Engineer: The target is synaptopodin 2-like protein from jawed vertebrates, possibly just one domain of it.

Target sequence: MGIGDYVCVTIGGGAPWGFRLQGGKEHKQPLQVTKVRKKSKACRAGLCEGDELISINSKPCSELTHSEAMQLIDGSSETLQILIKR

Starting nanobody: EVQLVESGGGLVQAGGSLRLSCVASGILPSNSLLAWYRQPPGNERDWVATILIGQPAYADSVKGRFTVSRDNAKNTLYLQMNSLEPEDTATYYCWDFIRKIWGQGTLVTVSS

A model of the two together, with the target as the first chain:
């Protein structure tokens, strides 16, 4: 579900989710998806390379370093809710 | 044009409770990422709580004491603040990450 170029992607089934990120607060760059593994949970949920992450489980990415974002993603047990800008 | 207007601030004793409201002048989309921030006197704005599609997230300093919620029928974002401490004294603002708009703020003063 999305509004304009913002989309909420919900990925189920637990880690591993099947995507990689670049950027983060310490790099002064937005968190962006760089890779989505073919046939992964992330791929099936509609996550795309180039998507900018706005929030992870409702926590705003502007508050997160790269490692903090990865910790939130890896710590999600059943579902991962990501708001992205496409 | 959407505007956000906060209300519910005031003077309260430590240990007390307040409920803040943020009313939008237009319809809030269901996938809006809405947040409460606060600015303590002489300091920068700090993130407090965010909510997206029924899922809240909180700053560590307020977890267990504050509850964010939204009522889409009323175009309103709420912040229930319990067990207030003097450190919670601040002007509280609502923020919409998609539209990039701030409210005007509501002052909360917690006395010892």
């Amino acid at each position: 579900m999305g509004i304009g170029d913002y989309v909420c992607v919900t990925i189920g089934g637990g880690a591993p989710w099947g995507f990689r990120l670049q950027g983060g607060k310490e790099h002064k760059q937005p968190l962006q998806v760089t890779k989505v593994r073919k046939k992964s949970k992330a791929c099936r949920a509609g996550l795309c390379e180039g998507d900018e992450l706005i929030s992870i489980n409702s926590k705003p990415c502007s508050e997160l370093t790269h490692s903090e974002a990865m910790q939130l993603i890896d710590g999600s047990s059943e579902t991962l809710q990501i708001l992205i800008k496409r | 044009e959407v505007q956000l207007v906060e209300s519910g601030g005031g003077l309260v004793q430590a240990g007390g409770s307040l409920r803040l409201s943020c009313v939008a002048s237009g319809i809030l989309p269901s996938n809006s990422l809405l947040a409460w921030y606060r600015q303590p006197p002489g300091n920068e704005r700090d993130w407090v709580a965010t909510i997206l599609i029924g899922q809240p997230a909180y700053a560590d300093s307020v977890k267990g004491r504050f509850t964010v919620s939204r009522d889409n029928a009323k175009n309103t974002l709420y912040l229930q603040m319990n067990s207030l401490e003097p450190e919670d004294t601040a002007t509280y603002y609502c923020w919409d990450f998609i539209r990039k708009i701030w409210g005007q703020g509501t002052l909360v003063t917690v006395s010892s």

Where is the site?

Analyst: It spans target strand residues including Tyr6, Cys8, Ile54, Ser55, Gln81, Leu83 and Lys85, the loop from Asn57 to Pro60, and Glu63 in a helix. Numbering is sequential along each chain, with no antibody scheme. Structures and binding effects alike are computed, not measured, and could be mistaken.

Engineer: How would Lys100→Glu in CDR3 change the binder's engagement with the target?

Analyst: It weakens predicted engagement. Both side chains only graze target Tyr6, so the contacts don't explain the cost of reversing this charge. The starting design stays.

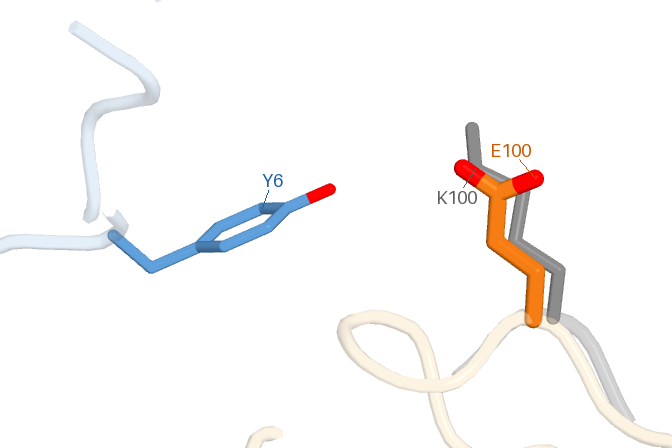
Lys100→Glu beside target Tyr6, with the old side chain gray, the new one orange and target residues blue. Only one of the repeated predictions is pictured each time, with dashes for its possible hydrogen bonds; the text follows the consensus of the predictions, so the two can differ.

Engineer: Rate Thr50→Ser with Ile98→Asn as a modification.

Analyst: Beneficial, most likely. In CDR2, Thr50 rests against target Ser58, whereas the smaller serine hydrogen-bonds to that residue's backbone. Losing a methyl group may let the hydroxyl approach the loop more favorably. In CDR3, Asn98 keeps isoleucine's contact with target Tyr6. Binder Leu33 also reaches Ser58, and binder Lys100 now lies near the target's positive Lys85. Neither mutation can take sole credit, and both enter the best design so far.

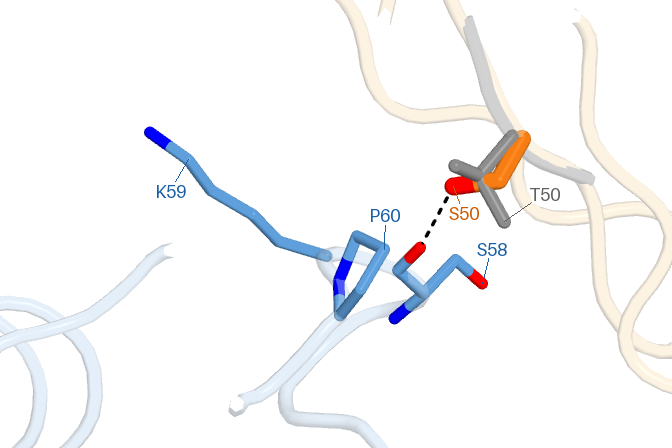
Thr50→Ser with target Ser58, Lys59 and Pro60.

Engineer: On that background, predict the consequence of Lys100→Glu for target engagement.

Analyst: Probably no change. Glutamate replaces the like-charge pairing with a salt bridge to target Lys85 and hydrogen-bonds to target Tyr6. However, binder Leu33 loses contact with target Ser55, which may offset the gain. Lys100 stays.

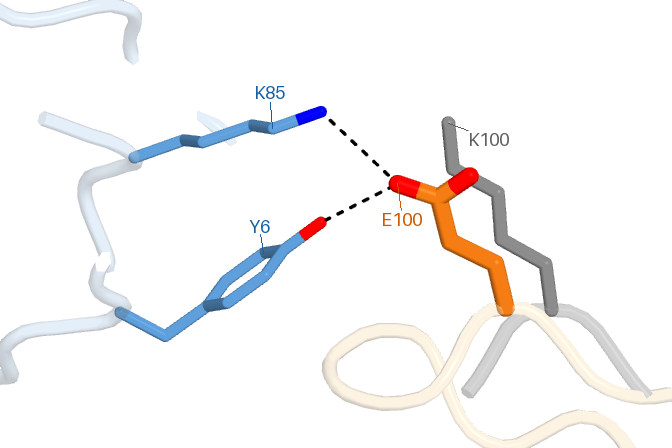
Lys100→Glu with target Tyr6 and Lys85.

Engineer: Is binding lost with Gln55→Asn and Phe97→Asn?

Analyst: No, it's predicted to be preserved. In CDR2, Asn55 keeps the backbone hydrogen bond to target Ser58 and trades contact with target Asn57 for a hydrogen bond to Gln81. In CDR3, Phe97 lies against target Ile54 and Pro60, while asparagine only brushes Ile54. New hydrogen bonds, from binder Tyr37 to target Glu63 and binder Asn98 to target Tyr6, may compensate. Neither mutation is kept.

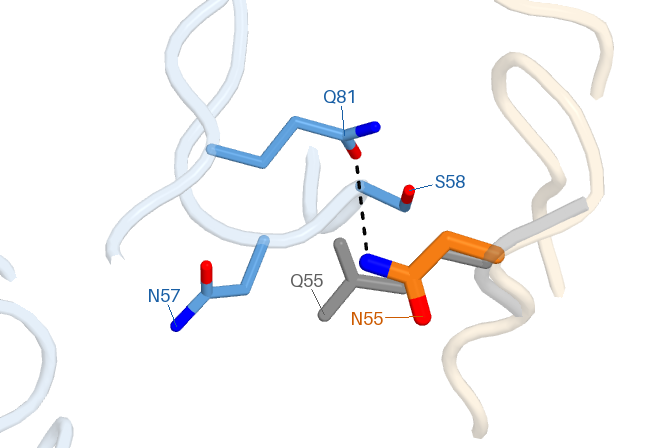
Gln55→Asn with target Asn57, Ser58 and Gln81.

Engineer: If you tried Leu52→Ile, Phe97→His and Asn98→Phe, what would you anticipate?

Analyst: A large decline in predicted binding. In CDR2, position 52 loses its backbone hydrogen bond to target Ser58 and its contact with Gln81. Isoleucine branches closer to the backbone and may fit less easily. His97 meets target Tyr6 and Ile54 but leaves Pro60, while Phe98 touches target Ile3 as well as Tyr6. The blame can't be apportioned, and all three are dropped.

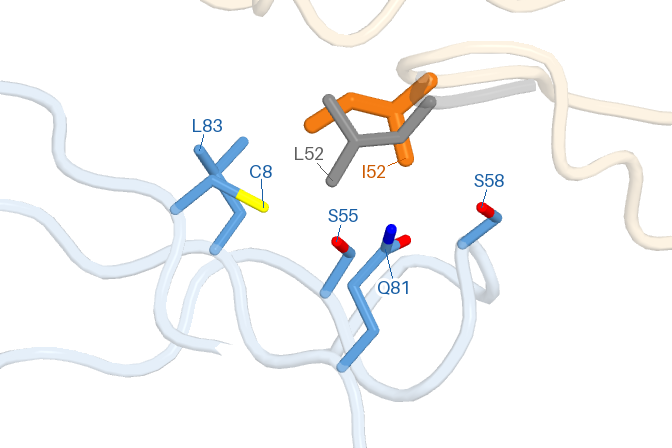
Leu52→Ile with target Ser58, Gln81 and Leu83.

Engineer: Does Lys100→Trp leave binding unchanged?

Analyst: No, predicted binding goes down. Tryptophan removes the positive charge near target Lys85, but its large ring only skims target Gly2 and Tyr6. Removing that charge apparently isn't sufficient, and lysine stays.

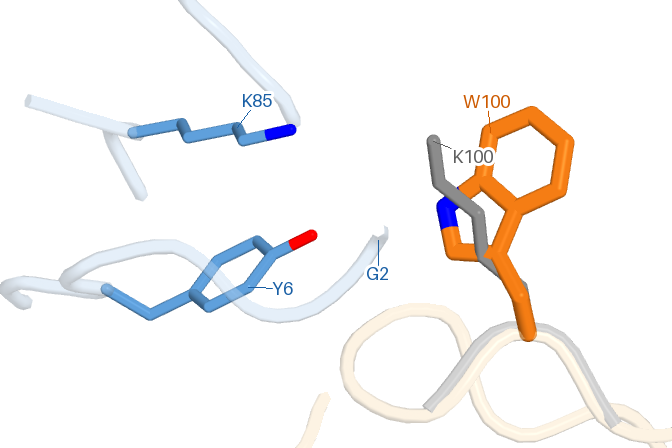
Lys100→Trp with target Gly2, Tyr6 and Lys85.

Engineer: How would Asn31→Leu, Leu33→Val and Leu52→Arg change engagement?

Analyst: They are predicted to weaken it greatly. In CDR1, Asn31 normally hydrogen-bonds to the backbone of target Tyr6, and Leu33 sits against target Ser55, Ser58 and Leu83. The variant has no reliable placement, so I can only infer the trouble: a polar side chain lost, a hydrophobic one shortened, and a charge put where binder Leu52 meets Leu83. None is kept.

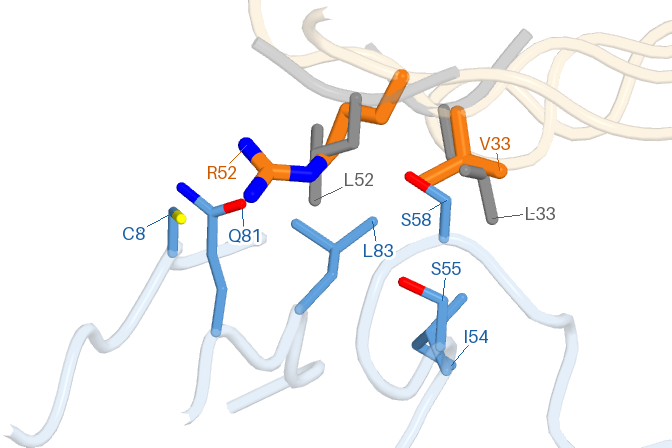
Leu52→Arg and Leu33→Val with target Ser55, Ser58, Gln81 and Leu83.

Engineer: Rate Asn98→Thr for its effect on binding.

Analyst: Neutral, most likely. Threonine is also small and polar, and it leans on target Tyr6 as asparagine does. Asn98 remains.

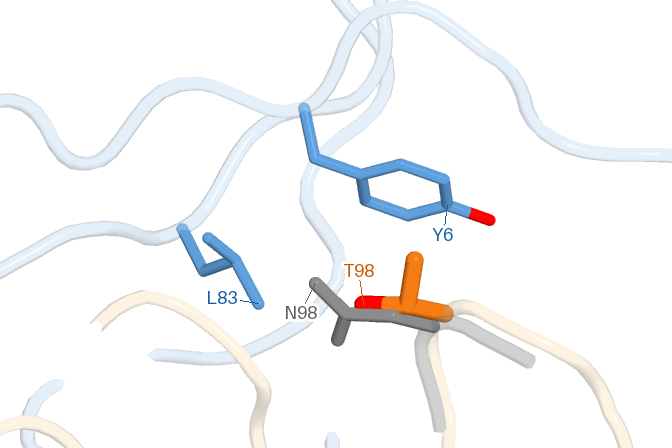
Asn98→Thr with target Tyr6 and Leu83.

Engineer: Predict the consequence of Leu33→Asn.

Analyst: Probably much weaker engagement. Leucine's contacts with target Ser55, Ser58 and Leu83 give way to an uncertain arrangement of the whole binder. Asparagine is similar in size but polar, and burying an amide without hydrogen-bond partners is costly. This single mutation suggests the spot needs a hydrophobic side chain, and Leu33 stays.

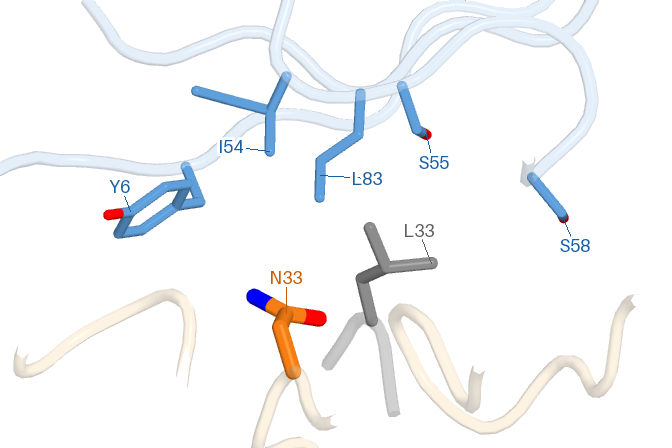
Leu33→Asn with target Ser55, Ser58 and Leu83.

Engineer: Is binding lost with Asn31→Gly and Phe97→Tyr?

Analyst: Yes, modelled binding declines. Glycine gives up the hydrogen bond to the backbone of target Tyr6 and hardly reaches target Leu83. Tyrosine, with its added hydroxyl, keeps contact with target Pro60 but loses Ile54. Either loss could matter, and the pair is discarded.

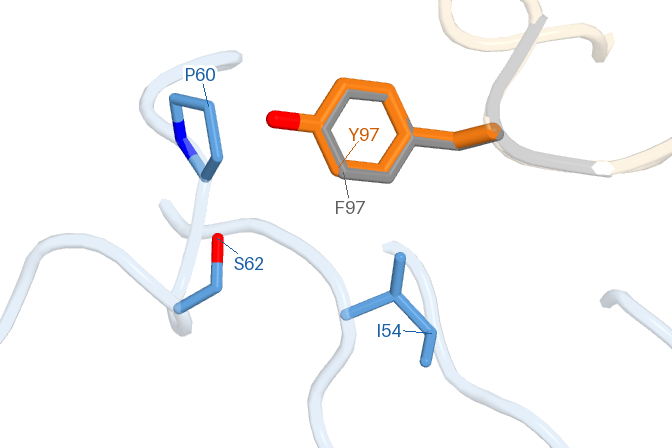
Phe97→Tyr with target Ile54, Pro60 and Ser62.

Engineer: If you tried Asn98→Ser, what would you expect?

Analyst: Essentially no change in predicted binding. Serine still touches target Tyr6, although binder Leu33 slips off target Leu83. Position 98 seems to accept various small polar side chains. The best design so far keeps asparagine.

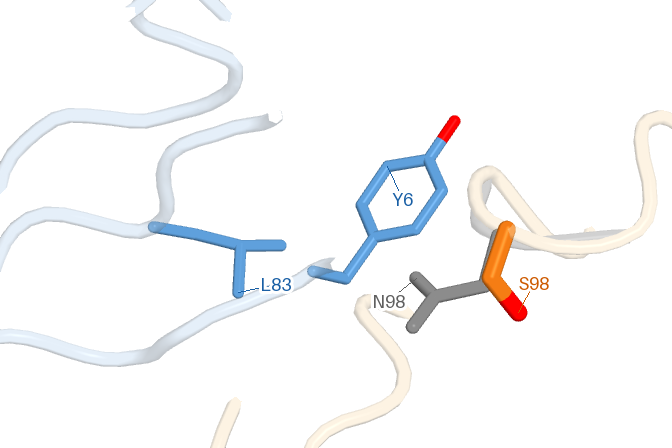
Asn98→Ser with target Tyr6 and Leu83.

Engineer: Do Leu52→Thr and Ala57→Ile leave binding unchanged?

Analyst: No, computed binding falls sharply. Leu52 covers target Gln81 and Leu83, and Ala57, also in CDR2, sits against target Ser58 and Lys59. Threonine may be too short for the first job, or isoleucine too bulky for the second, but the variant's structure is too uncertain to tell. Both are dropped.

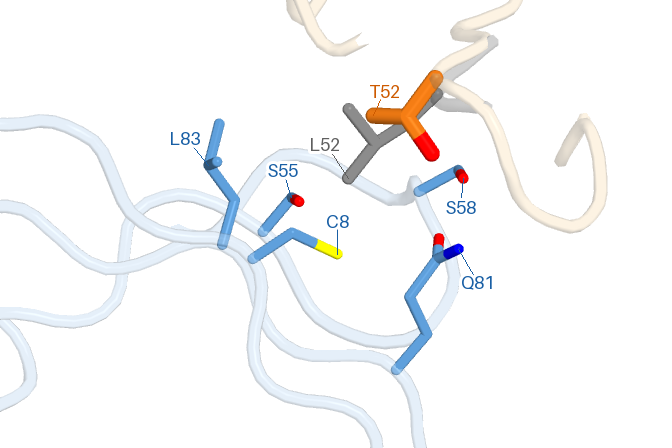
Leu52→Thr laid onto the earlier design's pose, with target Ser58, Gln81 and Leu83.

Engineer: How would Ile51→Phe in CDR2 change engagement?

Analyst: It greatly weakens predicted engagement. Isoleucine only grazes target Ser58, and phenylalanine makes no consistent target contact, yet the binder shifts. Its Asn31 loses the hydrogen bond to target Tyr6, its Leu33 leaves target Ser55 and Ser58 and meets Tyr6, and its Tyr37 reaches target Ser62. Ile51 may support the binding loops from within, where a larger ring fits poorly. It stays.

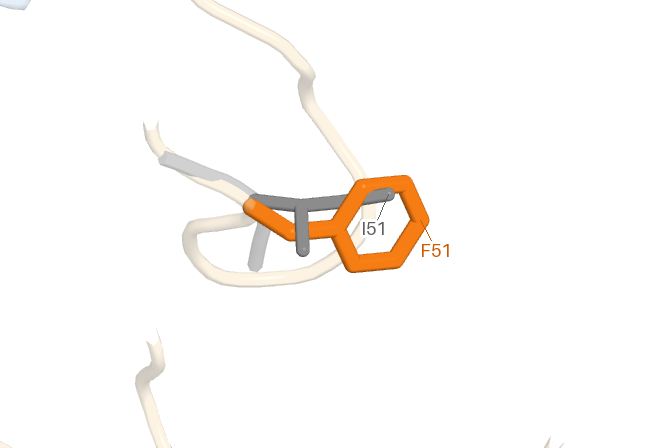
Ile51→Phe with the old binder laid onto the new pose and no target residue close enough to draw.

Engineer: Rate Ser50→Arg together with Gln55→Gly.

Analyst: Very harmful, most likely. Both original residues hydrogen-bond to target Ser58, and the variant finds no dependable position. Arginine may crowd the target loop, while glycine removes the side chain beside target Asn57 and may loosen CDR2. Neither is carried forward.

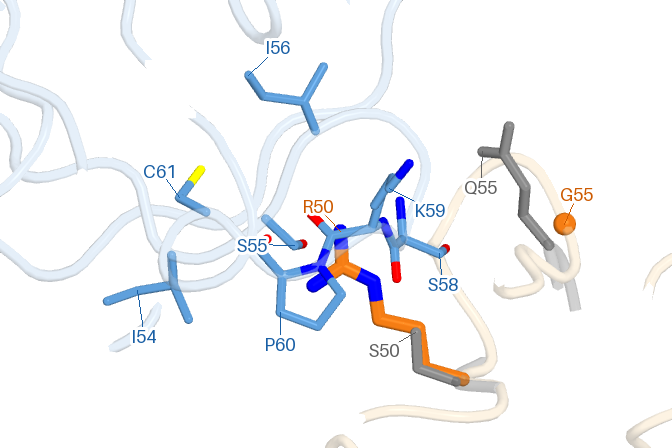
Ser50→Arg and Gln55→Gly laid onto the earlier design's pose, with target Ser58, Lys59 and Pro60.

Engineer: Predict the consequence of Leu33→Met, Ser50→Trp and Phe97→Ile.

Analyst: Probably far weaker engagement. No new contacts can be trusted. Tryptophan may not fit where serine bonds to target Ser58, but the other mutations also reshape the surfaces facing target Leu83, Ile54 and Pro60. The cause is unresolved, and all three are set aside.

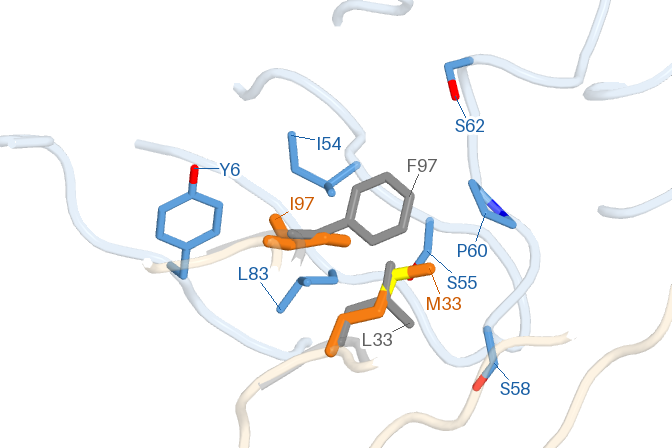
Leu33→Met and Phe97→Ile laid onto the earlier design's pose, with target Ile54, Pro60 and Leu83.

Engineer: Is binding lost with Ile53→Met in CDR2?

Analyst: No, a gain is predicted. Isoleucine rests on target Cys8, whereas methionine only brushes Cys8 and Gln81. Binder Gln55 gains a hydrogen bond to target Gln81, while binder Leu52 loses its backbone bond to target Ser58. The unbranched side chain may let CDR2 settle differently, though the contacts don't clearly explain the gain. Met53 joins the best design so far.

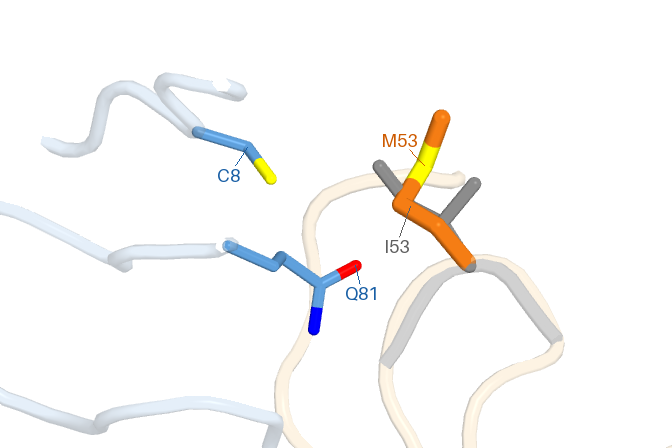
Ile53→Met with target Cys8 and Gln81.

Engineer: If you tried Ser50→Thr and Pro56→Glu, what would you anticipate?

Analyst: A steep decline in predicted binding. Ser50 bonds to the backbone of target Ser58, and Pro56 in CDR2 lightly touches target Asn57 and Ser58, but the variant can't be placed reliably. The starting design docks with Thr50, so I suspect the loss of proline's rigidity or the added charge, though neither is isolated. Both mutations are dropped.

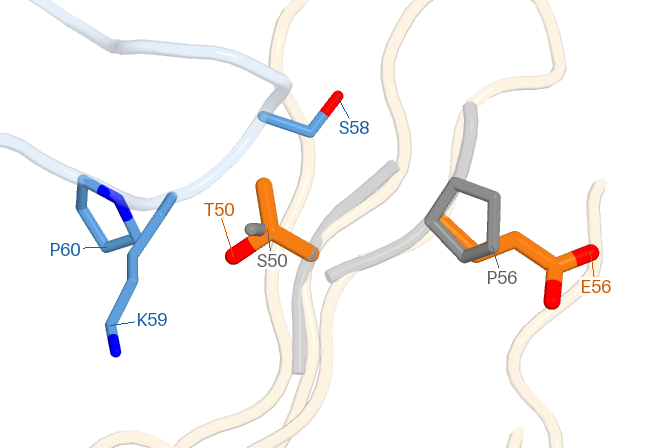
Ser50→Thr and Pro56→Glu with target Ser58, Lys59 and Pro60.

Engineer: Do Ser50→Thr, Leu52→Gly and Gln55→Leu leave binding unchanged?

Analyst: No, expected binding drops a long way, with no convincing bound structure. Glycine removes the side chain covering target Cys8, Gln81 and Leu83. Leucine lacks glutamine's amide for bonding to Gln81, and threonine may disturb the bond to target Ser58. Any of these could contribute, and none is kept.

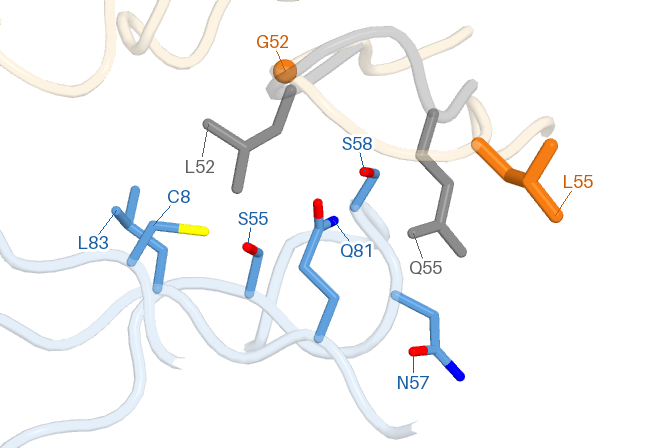
Gln55→Leu and Leu52→Gly laid onto the earlier design's pose, with target Asn57, Ser58, Gln81 and Leu83.

Engineer: How would Leu28→Ile, Leu52→Met and Lys100→Glu change engagement?

Analyst: They strengthen predicted engagement. Flexible Met52 keeps leucine's contacts with target Cys8, Gln81 and Leu83 and adds backbone hydrogen bonds to Ser58 and Gln81. Glu100 replaces the like-charge pairing with a salt bridge to target Lys85, and both touches and hydrogen-bonds to target Tyr6. Position 28, in CDR1, has no lasting target contact either way. Binder Asn31 trades its bond to Tyr6 for contact with Cys8. All three are kept and the credit goes to the set, since Glu100 alone brings no gain on either earlier background.

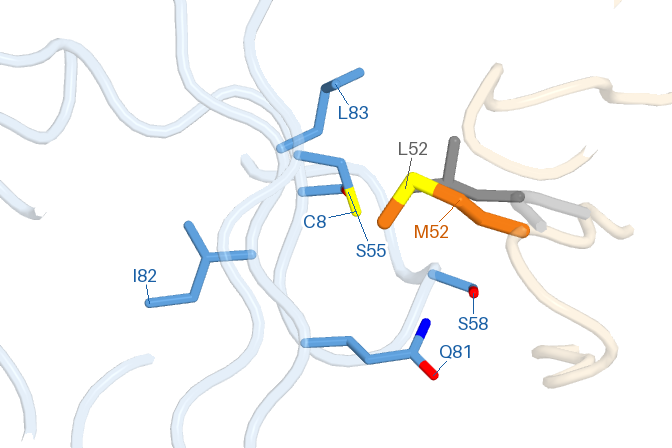
Leu52→Met with target Cys8, Ser58, Gln81 and Leu83.

Engineer: Which design is best overall?

Analyst: That one, carrying Leu28→Ile, Thr50→Ser, Leu52→Met, Ile53→Met, Ile98→Asn and Lys100→Glu. It is predicted to bind far better than the start, with a confidently modelled interface.

Final sequence: EVQLVESGGGLVQAGGSLRLSCVASGIIPSNSLLAWYRQPPGNERDWVASIMMGQPAYADSVKGRFTVSRDNAKNTLYLQMNSLEPEDTATYYCWDFNREIWGQGTLVTVSS

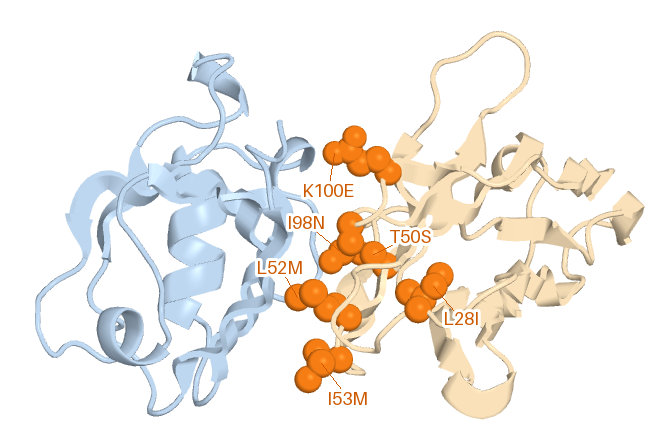
The whole final complex, with the target pale blue, the binder pale orange and side chains that differ from the start as orange spheres.

Engineer: So what does this target want from a binder?

Analyst: The predictions favor hydrophobic side chains over the target's strands: binder Leu33 against Leu83, and Met52 across Cys8, Gln81 and Leu83. Next door, at binder position 53, they prefer methionine to isoleucine.

Along the target loop, they favor small residues and hydrogen bonds. Binder Ser50, Met52 and Gln55 all bond to target Ser58, with binder Ala57 alongside. Framework Trp47, never varied, covers target Lys59, Pro60 and Glu63.

In CDR3, Phe97 covers target Ile54 and Pro60, though its ring is dispensable in one pairing. Position 98 accepts small polar residues beside target Tyr6, and Glu100 complements target Lys85 but features in a gain only alongside other mutations.

The clearest things to avoid in the binder are polar asparagine at 33, bulky phenylalanine at 51 and tryptophan at 100. With less certainty, because those mutations come in groups, the predictions also disfavor large residues at 50, short, beta-branched or charged ones at 52, and replacing Pro56 or enlarging Ala57.